Side-chain recognition between an antibody Fv and the TFIIS N-terminal domain

The target was the N-terminal domain of bovine transcription elongation factor A protein 1 (TFIIS): DEVIRIAKKMDKMVQKKNAAGALDLLKELKNIPMTLELLQSTRIGMSVNAIRKQSTDEEVTSLAKSLIKSWKKLLDGP

The starting binder was an antibody Fv: VH: QVQLVQSGAEVKKPGASVKVSCKASGYTSYYVEIHWVRQAPGQGLEWIGYIPLSNGKPYYNQKFKNRVTMTRDTSTSTAYMELSRLRSEDTAVYYCARSTSGIGPGVYYLDIWGQGTTLTVSS VL: DIQMTQSPSSLSASVGDRVTITCKASQSLLERQSNLLNWYQQKPGKAPKLLIYAADDLESGVPSRFSGSGSGTDFTLTISPVQAEDFATYYCQQGLEPPLTFGAGTKLELK

The predicted pose of the binder on its target:
């Protein structure tokens, strides 16, 4: 539910090309204890990746990439 | 690292069936998809289908017209592909490969491949 | 089904060259800011190896001399500079929708 709301807001930041808003949402998302189940059900990874692909702000793209990388590690266990 | 380890080579006669296994080692998640791709000698890559380990509901390439069955066993992290009514044209190397469509761009990309299982169909 | 047309079917190059391989899809592969086109390298007797996913994202552990570009229906894999270990066959693959489809392959040979 919370993750879905964040995903919707991120999609708006992509439409608006709002790097500051995207960064705030990425920071908010970093603090959520993510699981593979949540990633699969919410598809938040697509929203984060769309931000990474669009943005020219290095802080935004670096954080988005870092989040996706950390989520990929969940496939390999702790 | 995660590895996909496949069962050994098979020699079969036309009309028989083959069942190839693909065991994931070194990972604990069942939120992945296992794909099967074959390559006839000297030819390119042909996608057969995939099965999500989470729900076991496969999706097949229509070209294989109910000759293929994909199953999985989550307790052993193993996927299986069975191909029936074999013919000489089925001679190929059969690969399993992993995708994780839920994490990144939502693209079916195959980031880890098994070593391949050679199937020879000859009389 | 999405048809993938890859060219050339083969090409010769020397170590140090810049090589480009093209791939065309029969429909746009763009979805949510990403072009869902992947590139694989395959050496004889070996399984394919993922090089690039989503058109331009380099897979972990793949050297930066490999790069991908393109959008919509037209995509390019670039190898610069070519190294001895790069002589292999390269495949593009659309990842947008099943049935997943591959290009016919491009064999890169030593000149």
């Amino acid at each position: 539910d919370e993750v879905i709301r964040i995903a919707k807001k991120m999609d708006k930041m992509v439409q608006k090309k709002n790097a500051a808003g995207a960064l705030d949402l990425l920071k908010e998302l970093k603090n959520i204890p993510m699981t593979l189940e949540l990633l699969q059900s919410t598809r938040i990874g697509m929203s984060v990746n769309a931000i990474r692909k669009q943005s020219t702000d290095e802080e935004v793209t670096s954080l988005a990439k870092s989040l996706i990388k950390s989520w990929k590690k969940l496939l390999d266990g702790p | 690292q995660v590895q996909l380890v496949q069962s050994g080579a098979e020699v079969k006669k036309p009309g028989a069936s083959v069942k190839v296994s693909c065991k994931a080692s070194g990972y604990t998640s069942y939120y992945v998809e296992i794909h099967w791709v074959r390559q006839a000698p000297g030819q390119g890559l042909e996608w057969i289908g995939y099965i999500p380990l989470s729900n076991g509901k496969p999706y097949y390439n229509q070209k294989f017209k109910n000759r293929v069955t994909m199953t999985r066993d989550t307790s052993t992290s193993t996927a299986y592909m069975e191909l029936s009514r074999l013919r000489s044209e089925d001679t190929a190397v059969y690969y399993c490969a992993r995708s994780t469509s839920g994490i990144g761009p939502g693209v079916y990309y195959l980031d880890i491949w098994g070593q391949g299982t050679t199937l020879t169909v000859s009389s | 089904d999405i048809q993938m047309t890859q060219s050339p079917s083969s090409l010769s190059a020397s170590v140090g060259d810049r090589v480009t391989i093209t791939c065309k899809a029969s429909q746009s592969l763009l979805e949510r800011q990403s072009n869902l086109l992947n590139w694989y390298q395959q050496k004889p007797g070996k399984a394919p190896k993922l090089l690039i996913y989503a058109a331009d994202d380099l897979e972990s552990g793949v050297p930066s001399r490999f790069s991908g570009s393109g959008s919509g229906t037209d995509f390019t894999l670039t190898i610069s500079p070519v190294q001895a270990e790069d002589f292999a066959t390269y495949y593009c693959q659309q990842g947008l929708e099943p049935p997943l489809t591959f290009g016919a392959g491009t064999k890169l040979e030593l000149k």

The site was largely helical. A hydrophobic patch around target L36, L39 and L75 met the heavy chain (HC), while a more polar surface bearing target D11, N49, R52 and K53 met the light chain (LC). Below, binder residues carry HC or LC, and unprefixed residues belong to the target. Numbering runs sequentially along each chain. All structures and binding changes came from computational predictions of each variant's interface, and none was measured.

The first variant carried HC G104L in CDR-H3, where the glycine formed a backbone hydrogen bond with M46. It was predicted to bind about as well as the starting design, which remained the current lead. The leucine lay against G45 and N49, but the hydrogen bond and some neighboring loop contacts disappeared, suggesting an even trade.

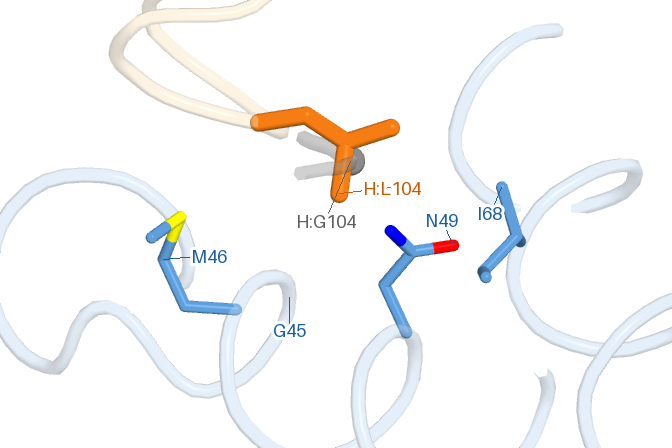
HC G104L near target G45, M46, N49 and I68, with the old side chain in gray, the new one in orange and the target's residues in blue. Dashes in these pictures mark polar contacts in a single prediction; the text counts only contacts that most of the models share.

HC T100L changed a CDR-H3 threonine that rested against L75. Placed in the current lead, it seemed inconsequential for predicted binding and was not kept. The leucine met the same L75, so its extra hydrocarbon apparently added little.

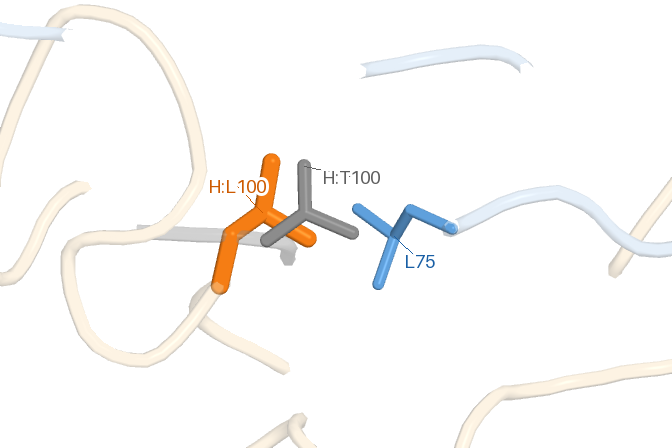
HC T100L beside target L75.

LC D57E lengthened a CDR-L2 aspartate that formed salt bridges with R52 and K53. The result was a loss of predicted affinity, and the aspartate stayed. Glutamate paired only with R52, and LC S34 lost its hydrogen bond to N49. Since the charge was unchanged, the shorter side chain probably positioned its carboxylate better.

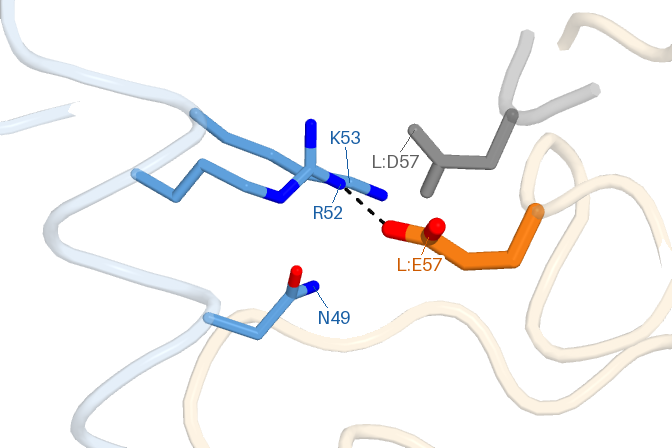
LC D57E with target N49, R52 and K53.

LC R32E reversed the charge of a CDR-L1 arginine that paired with D11, lay against M46 and hydrogen-bonded to S47. In the model, this variant bound far less strongly than the current lead and was set aside. The glutamate found a salt bridge with R43 but sat close to D11. Repulsion between the acids, added to the loss of the arginine's contacts, likely outweighed the new pairing.

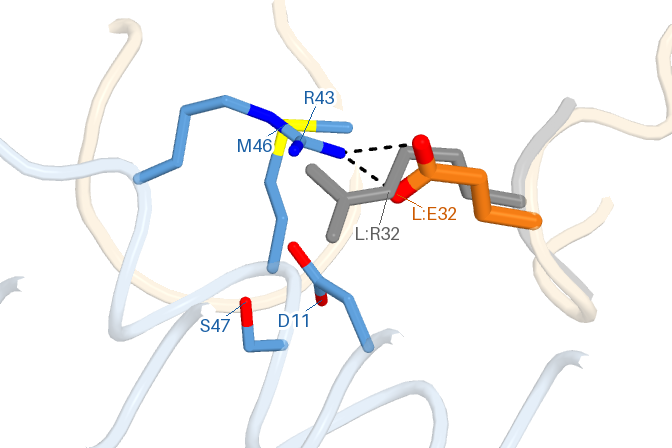
LC R32E among target D11, R43, M46 and S47.

LC D56Q replaced the CDR-L2 aspartate that paired with K53 alone. The predicted complex was far looser than the current lead, and the mutation was dropped. The variant could not be placed reliably on the target, so its contacts were uncertain, although losing the charge opposite K53 was a plausible cause.

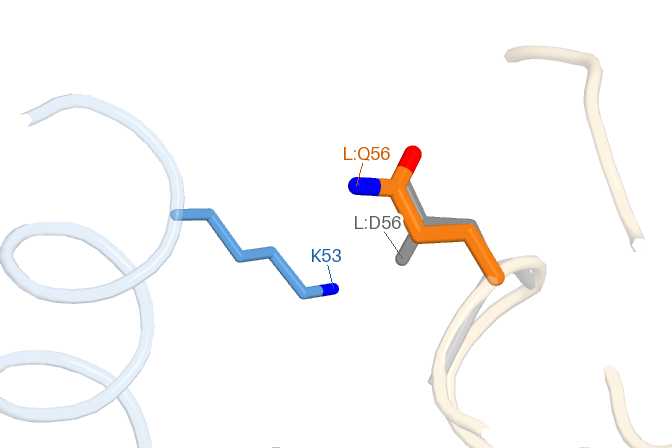
LC D56Q and target K53, with the old binder laid onto the new pose.

HC T100Y put an aromatic ring in place of the threonine beside L75. In terms of predicted binding, it was neither a gain nor a loss, and the current lead stood. The tyrosine touched L36 and L75 and hydrogen-bonded to the L36 backbone. Losses elsewhere, including the contact between HC Y31 and L36, may have cancelled the benefit.

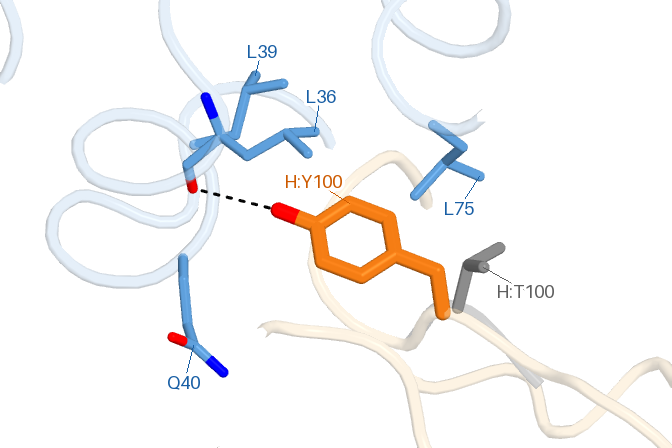
HC T100Y with target L36, L39, Q40 and L75.

LC Q33L altered a CDR-L1 glutamine that lay against V14 and A50. This variant was predicted to bind worse and was discarded. Leucine kept both contacts, but LC R32 lost its salt bridge to D11, and HC Y31 lost touch with E37 and Q40. A locally reasonable hydrophobic substitution thus appeared to unsettle the wider interface.

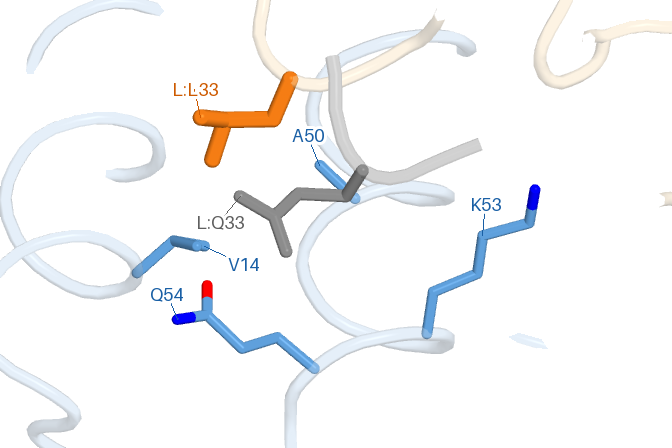
LC Q33L near target V14, A50, K53 and Q54.

HC T28N changed a CDR-H1 threonine that had no consistent contact with the target. Introduced into the current lead, it was favorable to predicted binding and was carried forward. The asparagine nestled against L36 and L75 and hydrogen-bonded to the L74 backbone, while HC R98 gained contact with L75 and a salt bridge to D76. The amide probably reached a backbone group that the shorter threonine could not.

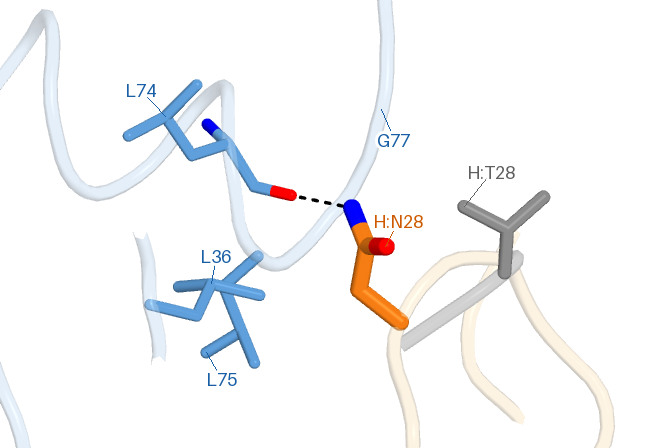
HC T28N with target L36, L74, L75 and G77.

On that background, LC R32T shortened the arginine that engaged D11, M46 and S47. Predicted affinity fell, and the arginine was retained. Threonine only grazed M46 and A50, making neither the salt bridge nor the hydrogen bond. Because a neutral replacement also did harm, the arginine's own contacts seemed to matter, beyond any repulsion introduced by glutamate.

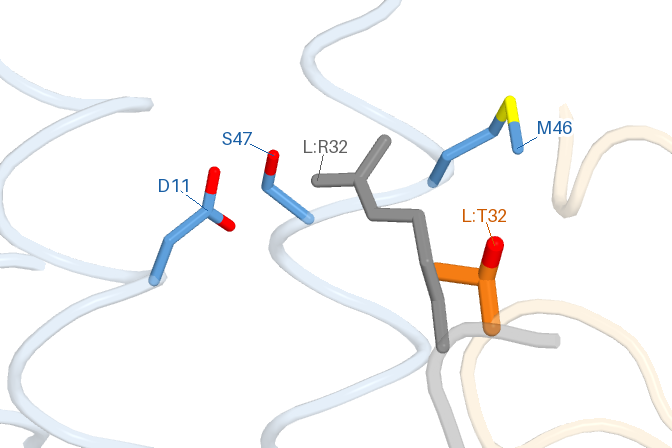
LC R32T with target D11, M46 and S47.

HC L53Q replaced a CDR-H2 leucine that lacked a regular partner on the target. The variant was predicted to bind more strongly than the current lead and took its place. The glutamine merely brushed Q40, but HC Y27 regained contact with L75 and HC S101 its backbone hydrogen bond to R43. HC N28 exchanged its bond to L74 for a backbone-to-backbone bond with L75. The benefit may therefore have come indirectly, through a resettling of the loops.

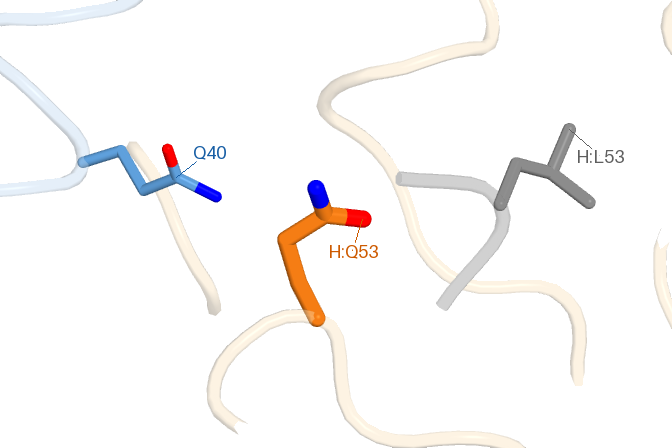
HC L53Q and target Q40, with the old binder superimposed on the new pose.

HC G104L was then tried in this new setting, where the glycine backbone hydrogen-bonded to R43. The modelled binder was on par with the current lead, so glycine stayed. This time the leucine lay against W71 and K72, while HC Y27 lost its contact with L75. Finding different partners in the two backgrounds, with no gain in either, suggested that leucine had room but no specific pocket.

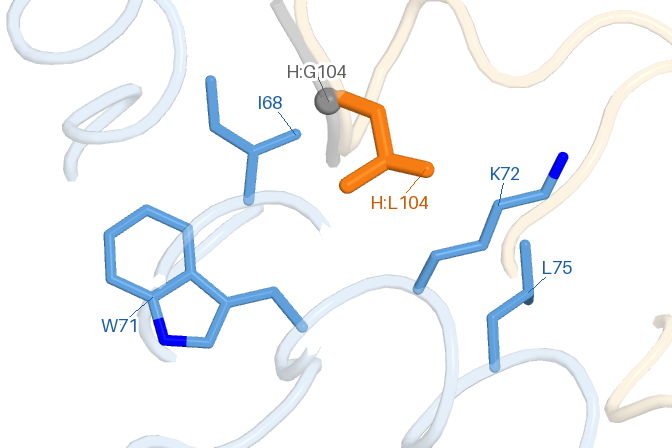
HC G104L near target I68, W71, K72 and L75.

HC T100V exchanged a hydroxyl for a methyl group on the threonine, which by now only skimmed L75. For predicted binding this was a step backward from the current lead, and it was not adopted. Valine made fuller contact with L75, but HC Y27, HC N28 and HC Y31 lost their packing against L75, L36 and Q40, respectively. Leucine and tyrosine had been tolerated in the earlier background, so disturbance of CDR-H1 seemed a likelier cause than hydrophobicity itself.

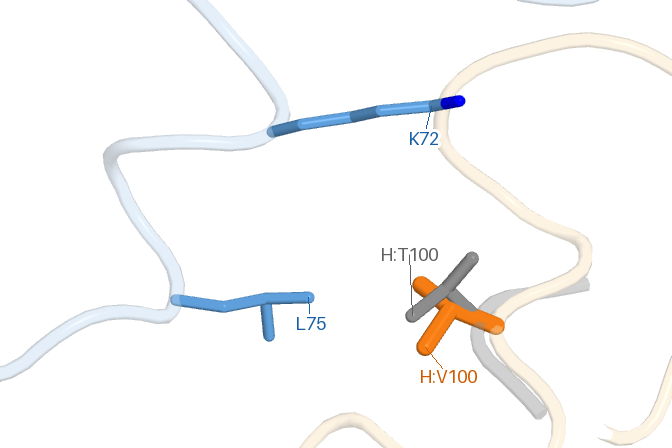
HC T100V beside target K72 and L75.

HC V107G removed a CDR-H3 side chain that made no lasting contact with the target. The variant was predicted to bind better and became the current lead. Glycine made no lasting contact either, and the contacts elsewhere offered no explanation. Greater freedom of the loop backbone was one possibility.

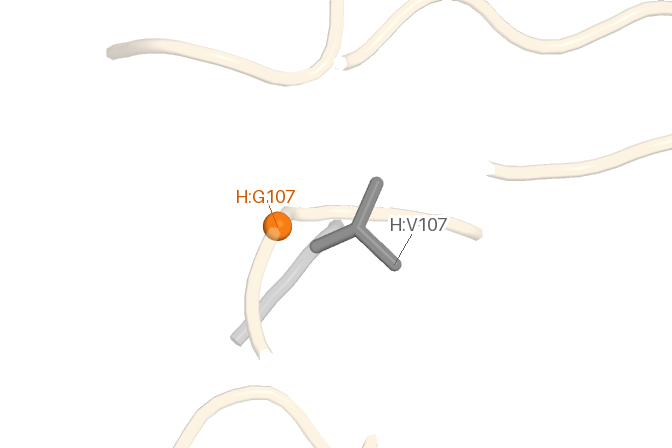
HC V107G, with no target residue close enough to be drawn.

HC Y27V replaced the CDR-H1 tyrosine that rested on L75. In the current lead, it was strongly unfavorable to predicted binding and was rejected. Valine made only glancing contact with L75, D76 and G77, and HC S101 lost its hydrogen bond to R43. The small side chain probably could not cover the surface spanned by the ring, even though HC R98 and HC T100 gained contact with L75.

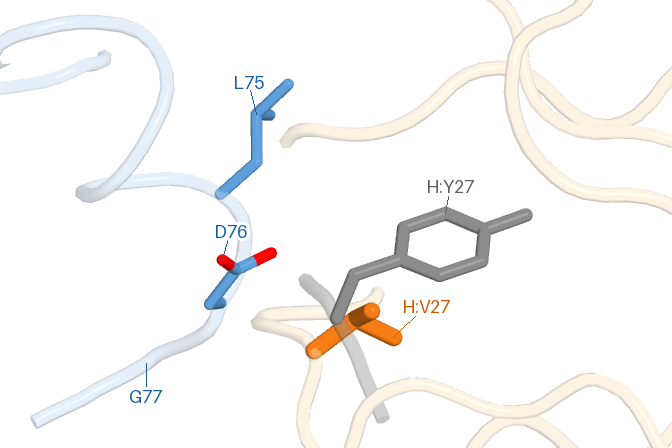
HC Y27V with target L75, D76 and G77.

The best design overall combined HC T28N, HC L53Q and HC V107G. Its interface was modelled with confidence, and it was predicted to bind far better than the starting design.

Its sequence was: VH: QVQLVQSGAEVKKPGASVKVSCKASGYNSYYVEIHWVRQAPGQGLEWIGYIPQSNGKPYYNQKFKNRVTMTRDTSTSTAYMELSRLRSEDTAVYYCARSTSGIGPGGYYLDIWGQGTTLTVSS VL: DIQMTQSPSSLSASVGDRVTITCKASQSLLERQSNLLNWYQQKPGKAPKLLIYAADDLESGVPSRFSGSGSGTDFTLTISPVQAEDFATYYCQQGLEPPLTFGAGTKLELK

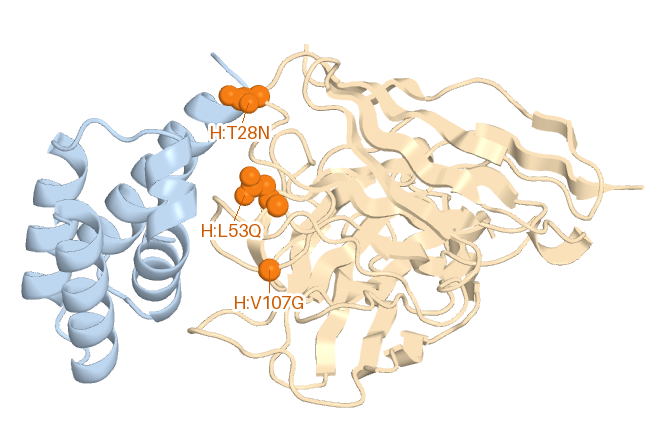
The whole final complex, with the target in pale blue, the binder in pale orange and the side chains that differ from the starting design as orange spheres.

Taken together, the predictions favored a binder that covered the hydrophobic patch and matched the charges on the polar surface. At the patch, they favored a large aromatic side chain at HC 27 against L75 and an asparagine at HC 28 beside L36 and the target backbone, with HC Y31 and HC I103 supplying further packing. On the polar side, they favored arginine at LC 32 facing D11, glutamine at LC 33, and aspartates at LC 56 facing K53 and at LC 57 facing both R52 and K53. At the margins, glutamine at HC 53 and glycine at HC 107 were preferred to the hydrophobic residues they replaced.

Added bulk at HC 100 or HC 104 brought no predicted benefit. The changes to avoid were removing or reversing the charge at LC 32, removing it at LC 56, lengthening the acid at LC 57, placing leucine at LC 33, and placing valine at HC 27 or HC 100.